# Reading a minibinder interface on a bacterial DUF5615 protein

Target, a bacterial DUF5615 domain-containing protein: MKLLFDNNLSPKLLNYLGDIFPDANHVMFENLDDKDDEMVWEYAKAHNYTIVSKDSDFKDIRLLKGFPPKVIWIRTGNCKVKSLEKIIRNNFILISELHNNSKIGMIEIG

Starting minibinder, 64 residues: MRRTMVREDKLKSPEAERELAELYEKGVTKESLKEFKKKYRKEIKSVRLYERNGVTVVDVRVKN

Computed backbone of the complex, before any changes:
Amino acid sequence: MKLLFDNNLSPKLLNYLGDIFPDANHVMFENLDDKDDEMVWEYAKAHNYTIVSKDSDFKDIRLLKGFPPKVIWIRTGNCKVKSLEKIIRNNFILISELHNNSKIGMIEIG
Amino acid sequence: MRRTMVREDKLKSPEAERELAELYEKGVTKESLKEFKKKYRKEIKSVRLYERNGVTVVDVRVKN
């Protein structure tokens, strides 16, 4: 599963989650961190990523454009990177269901 | 911790999409989805809200 972490999530998550999401990436490593959400959306679509973000904007773009890409919307508020790692890790089964079900375009956590 | 899985067709009217987005922000209920379907009944075929394995599932289907 290819997760693309938006700029509102720490790139340290790639290191922490590398055992279960080895193909995960962060927008800063693709020079997308200063781009508008539409460009991030089209990049994720073209490269088969699932977008992970705290921002509701990708939820809104998904409604307008449909999926792919799929969206993981994190609504846990401010929390430490290690807490967010645990949240994502503990939801591996739910994230796998999102990936494997062609009729589901988004999950919300929090 | 609440977990929600969303299955929805692309809506036809921009007003319906904007209103549905607001329902997601506020927290979706069976009552708010039924009111949403009633308001946009010309394009909405069905709405469902149910729980499966501790995950809330939101399912919105449009008419053909």

The binder's first strand pairs with the target strand running from G105 to I109. On one side, the binder's first helix meets a target helix carrying K59, R62, L63 and L64. On the other, binder side chains reach target N91, L94 and E97.

All structures and effects on binding here are computed predictions, not measurements. Each mutant is made from the best design so far and compared with it, and changed positions always belong to the binder.

## The helix contact and the paired strand

What follows from L to F at position 20, Y to I at position 24 and R to Q at position 52?

Prediction: The effect is about neutral, and the starting design stays. F20 still rests on target L63, I24 keeps only the contact with target K59, and Q52 gives up the salt bridge to target E97. Binder R2 gains a salt bridge to target E108, which may offset the losses.

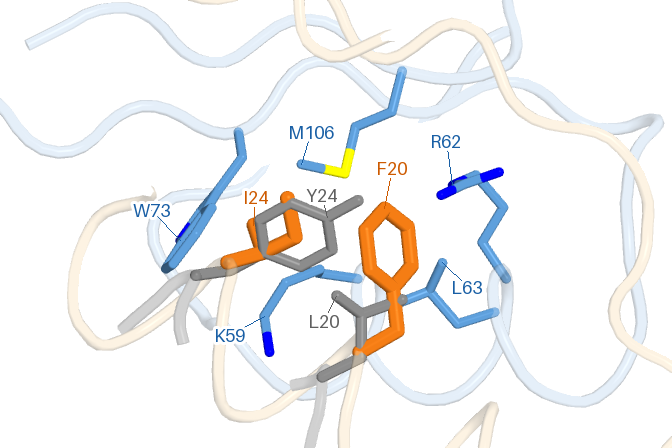
L to F at position 20 and Y to I at position 24 near target K59 and L63, with old side chains gray, new ones orange and target residues blue. Here and below, any dashes link polar atoms that lie close in one sampled model; the text counts only contacts that most of the models share.

What does E to R at position 8 do?

Prediction: The effect is strongly negative. E8 pairs with target R62 and lies against target L63, whereas the mutant has no reliable placement. Putting a positive charge beside R62 probably turns attraction into repulsion.

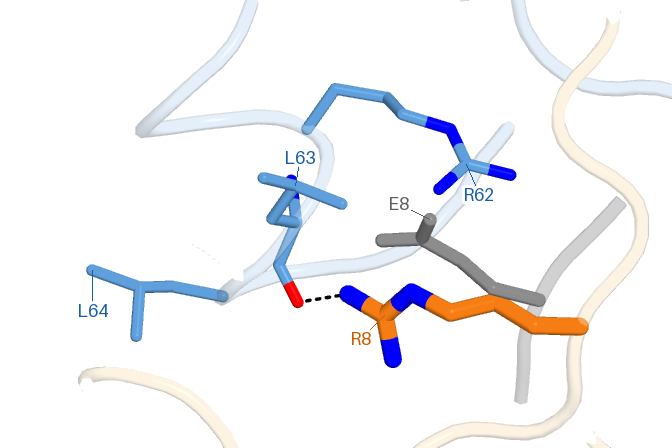
E to R at position 8, beside target R62, L63 and L64.

How about R to E at position 3, E to Y at position 17 and A to L at position 21?

Prediction: A large negative effect follows. The original residues touch target N91, L94, L64 and K59. With no dependable model of the new complex, the changes cannot be judged separately.

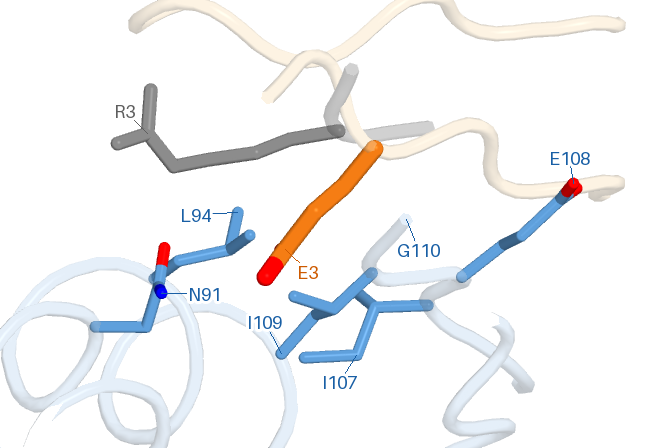
R to E at position 3, overlaid on the earlier pose near target N91 and L94.

What happens with L to G at position 20?

Prediction: The effect is sharply negative. L20 rests on target L63, and the mutant finds no settled position. Glycine removes that hydrophobic side chain and may also loosen the binder's helix.

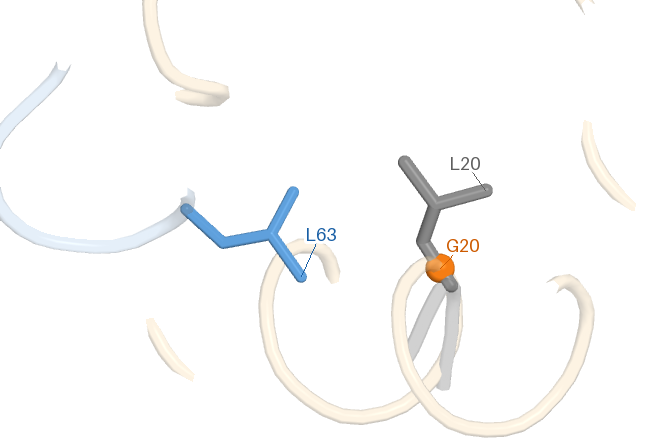
L to G at position 20, overlaid on the earlier pose beside target L63.

What of L to F at position 11, Y to L at position 24 and V to I at position 60?

Prediction: Together they have a large negative effect. Only Y24 has steady target partners beforehand, namely K59, L63 and R75. The mutant's placement is uncertain, so the contacts cannot identify the cause.

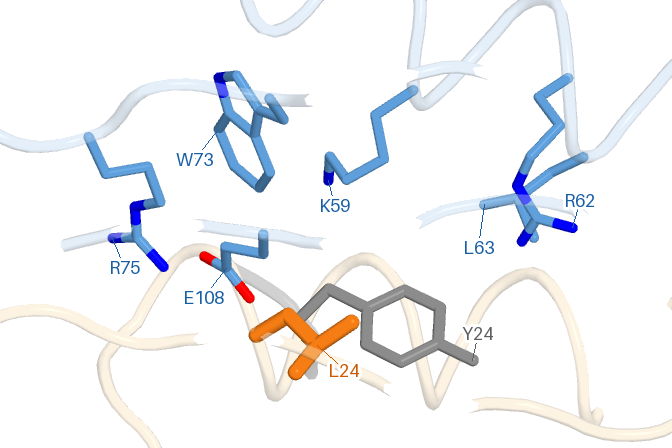
Y to L at position 24, near target K59, L63 and R75.

How does M to S at position 5 fare?

Prediction: Its effect is strongly negative. M5 nestles against target E97, I104 and I107, and the mutant cannot be placed reliably. Small, polar serine probably leaves this largely hydrophobic patch unfilled.

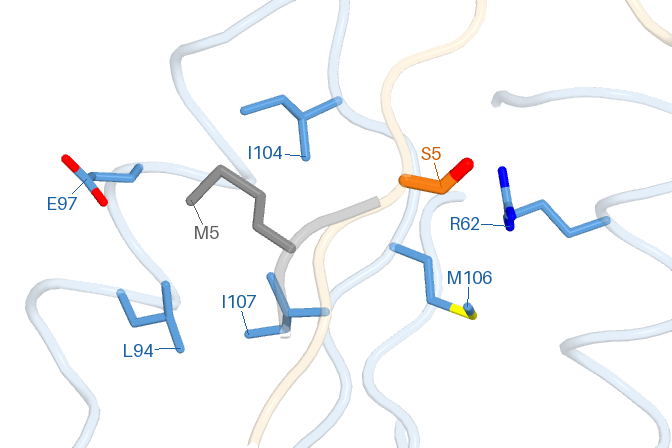
M to S at position 5, overlaid on the earlier pose near target E97, I104 and I107.

What comes of R to K at position 3, L to K at position 20 and R to H at position 52?

Prediction: The effect is heavily negative, with no convincing complex. The old side chains meet target N91, L94, L63 and E97. A charge beside target L63 plausibly hurts, given the glycine result at position 20, but this mutant does not isolate it.

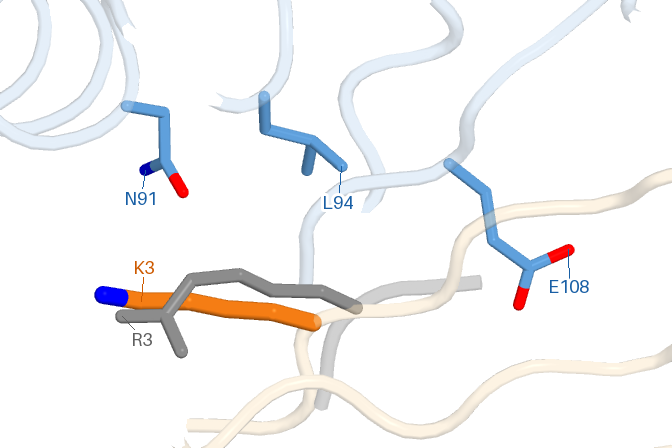
R to K at position 3, near target N91 and L94.

And R to W at position 7 with Y to F at position 24?

Prediction: The pair has a large negative effect. R7 lies against target K103 despite their like charges, and Y24 covers target K59 and L63. The new arrangement is too uncertain to tell whether the added bulk or the missing hydroxyl matters.

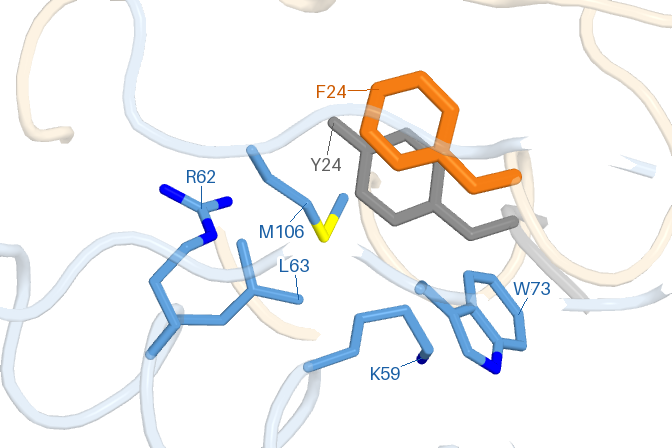
Y to F at position 24, near target K59, R62 and L63.

What results from E to P at position 8 and Y to L at position 24?

Prediction: The effect is strongly negative, and no clear binding mode emerges. Proline cannot replace the salt bridge from E8 to target R62 and may distort the strand. Losing the ring that covers target K59 and L63 could also contribute.

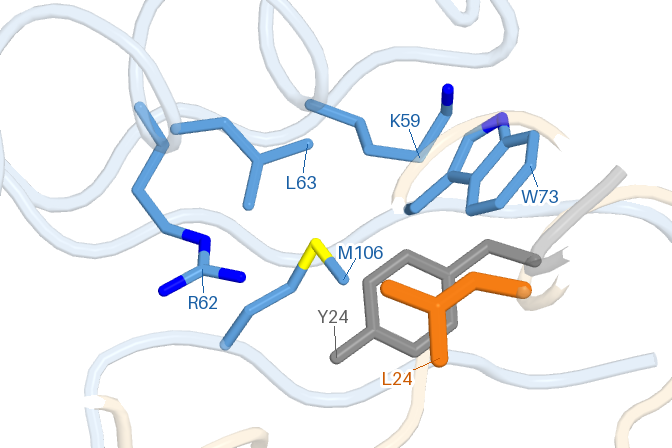
Y to L at position 24, overlaid on the earlier pose near target K59 and L63.

How do T to R at position 4, R to I at position 7 and V to L at position 55 play out?

Prediction: Their effect is negative. T4 pairs backbones with target E108, R7 touches target K103, and V55 touches target L94. The replacements have no trustworthy placement, leaving the reason open.

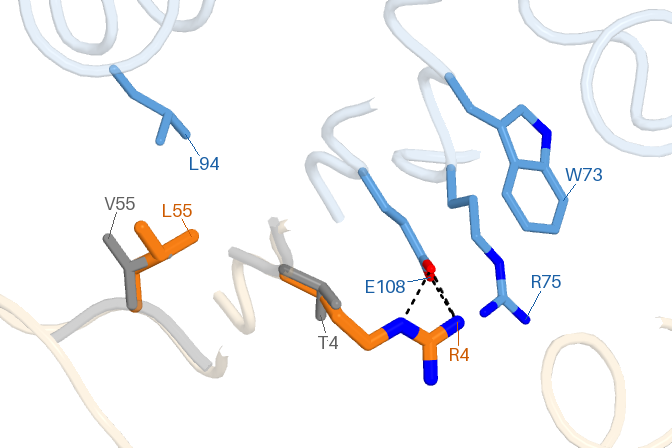
T to R at position 4 and V to L at position 55, with target L94 and E108.

What about R to V at position 3 and E to S at position 25?

Prediction: A large negative effect results. R3 hydrogen-bonds to target N91, while E25 bonds to target S56 and pairs with target K59. The mutant is not placed with confidence, which does not show that any one of these bonds is essential.

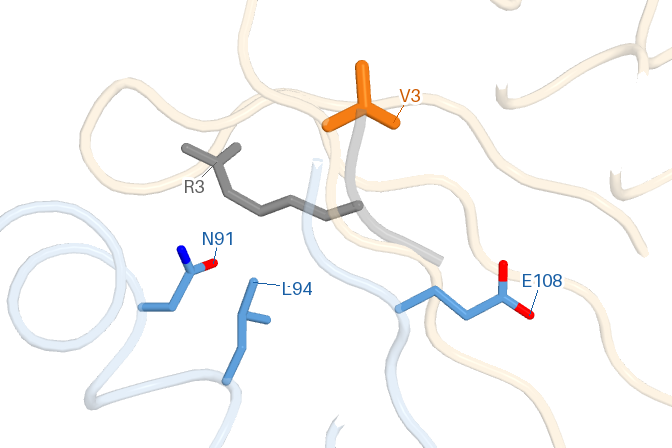
R to V at position 3, near target N91, L94 and E108.

## Around target L64 and L94

What does E to K at position 17 bring?

Prediction: The effect is strongly positive, and this becomes the best design so far. E17 only leans on target L64, whereas K17 touches target L63 and L64 and hydrogen-bonds to the L64 backbone. Lysine probably suits the exposed carbonyls at the end of this target helix. The gain comes even though binder E8 loses some packing and binder K10 loses its own bond to that backbone.

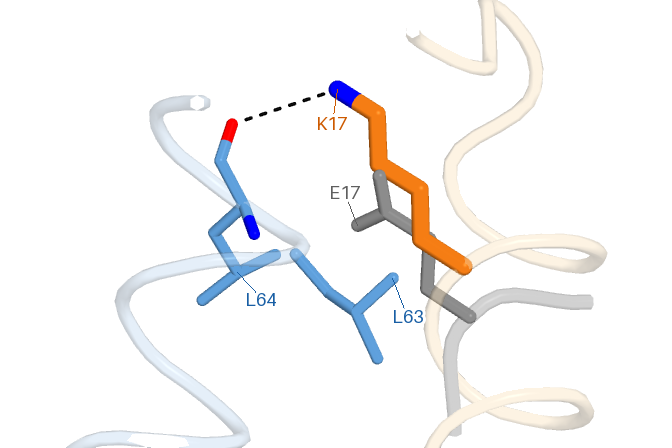
E to K at position 17, beside target L63 and L64.

With K17 in place, what follows from R to V at position 3, K to Q at position 10 and V to A at position 47?

Prediction: The effect is positive, and all three changes carry forward. V3 drops the bond to target N91 but lies against hydrophobic target L94 and I109. Where K10 only grazes the target, Q10 bonds to the backbone of target L63 and G66. Position 47 has no steady contact before or after. Either new interaction could help, though V3 also appears in an earlier negative mutant.

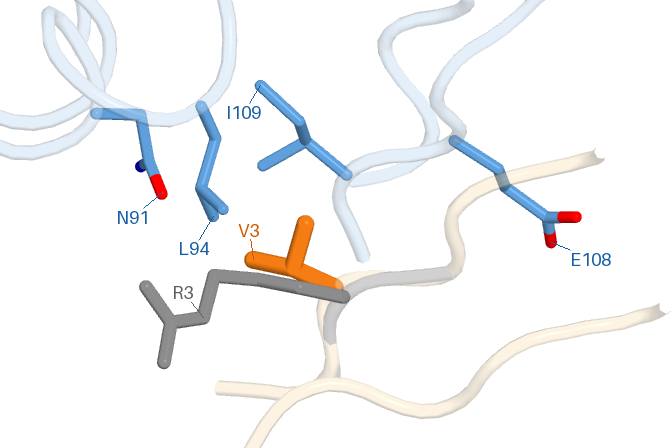
R to V at position 3, near target N91, L94 and I109.

## Around target K59 and R62

What happens with D to N at position 9 and E to V at position 25?

Prediction: The effect is sharply negative. D9 only brushes target K103, while E25 meets target S56, K59 and R75. Without a reliable model of the mutant, neither change can be singled out.

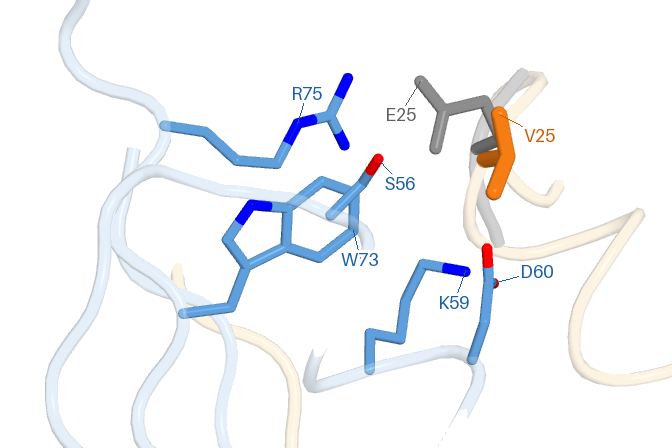
E to V at position 25, near target S56, K59 and R75.

How about R to P at position 7, K to R at position 17 and E to D at position 25?

Prediction: These have a large negative effect, with no settled complex. The old residues contact target K103, I104, L64 and K59, among others. Proline may disrupt the paired strand, although the other changes, which keep their charges, alter shape and reach.

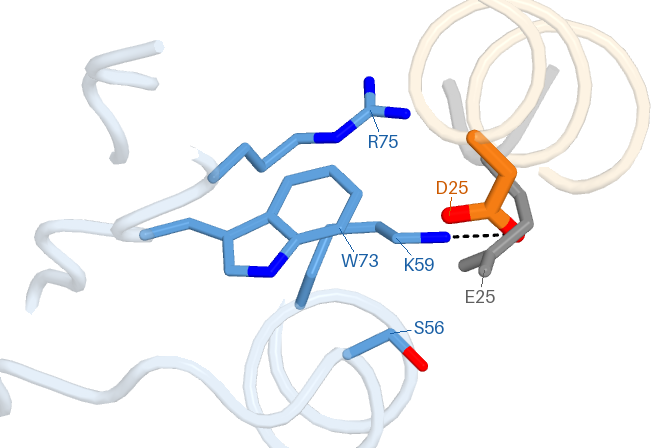
E to D at position 25, near target S56, K59 and R75.

What comes of V to M at position 6, E to I at position 8 and E to M at position 25?

Prediction: The effect is strongly negative. M6 keeps the strand pairing, M6 and I8 touch target L63, and M25 rests on target K59. However, the salt bridges to target R62 and K59 vanish, and binder Q10, L20 and Y24 lose their contacts with L63. The new hydrophobic contacts apparently do not make up the difference.

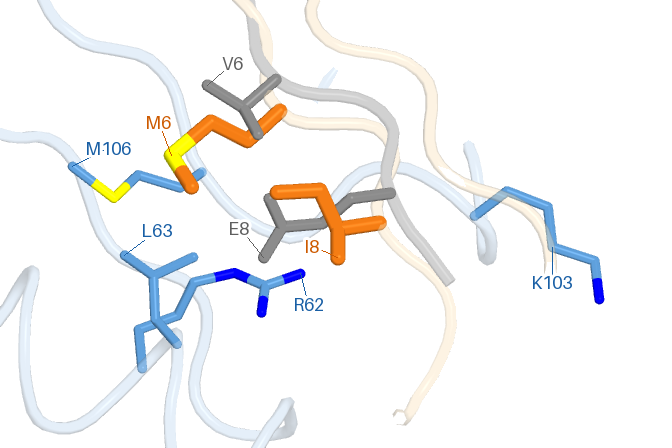
V to M at position 6 and E to I at position 8, with target R62, L63 and M106.

What do Y to W at position 24 and E to K at position 25 do?

Prediction: A positive effect follows, and both changes are kept. Where Y24 covers target K59 and L63, W24 spans target K59, R62 and M106 and hydrogen-bonds to target E108. K25 gives up the bonds of E25 and has no steady partner. Binder E8 gains contact with target F67, and Q10 trades its hydrogen bonds for packing on target G66. The larger ring may explain the gain, but neither change is tested alone.

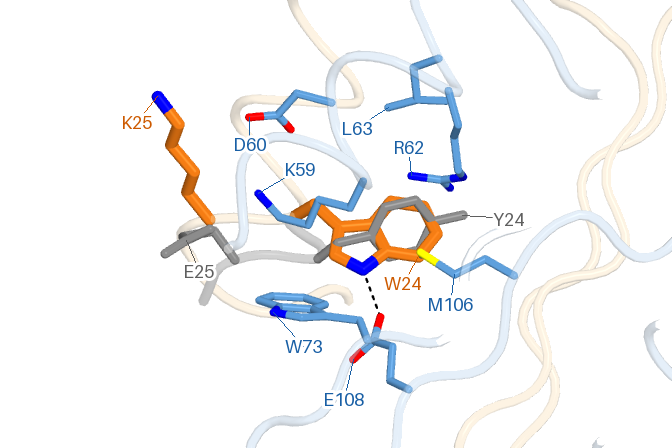
Y to W at position 24 and E to K at position 25, with target K59, R62, M106 and E108.

## The whole interface

The best design overall carries V3, Q10, K17, W24, K25 and A47. Its modelled interface is confident, and its predicted binding is far better than that of the start.

Its sequence: MRVTMVREDQLKSPEAKRELAELWKKGVTKESLKEFKKKYRKEIKSARLYERNGVTVVDVRVKN

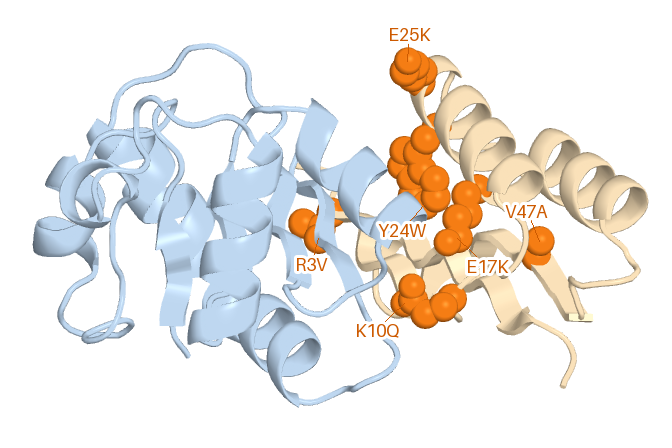
The final complex, with the target pale blue, the binder pale orange and side chains that differ from the start as orange spheres.

The predictions favor a binder whose backbone at positions 2, 4, 6 and 8 pairs with the target between K103 and G110. Hydrophobic binder M1, V3, M5 and V55 cover the neighboring target patch of I87, L94, I104, I107 and I109. Position 8 is best served by an acidic side chain facing target R62.

Along the binder's helix, they favor lysine at position 17 for the target L64 backbone and a sizeable hydrophobic residue at position 20 for target L63. At position 24 they favor tryptophan reaching target M106 and E108, at least alongside K25, and in that pairing position 25 needs no salt bridge.

The clearest things to avoid, each predicted to be costly by itself, are serine in the hydrophobic slot at position 5, arginine at position 8 and glycine at position 20. Proline in the paired strand also looks unfavorable, though it appears only together with other changes.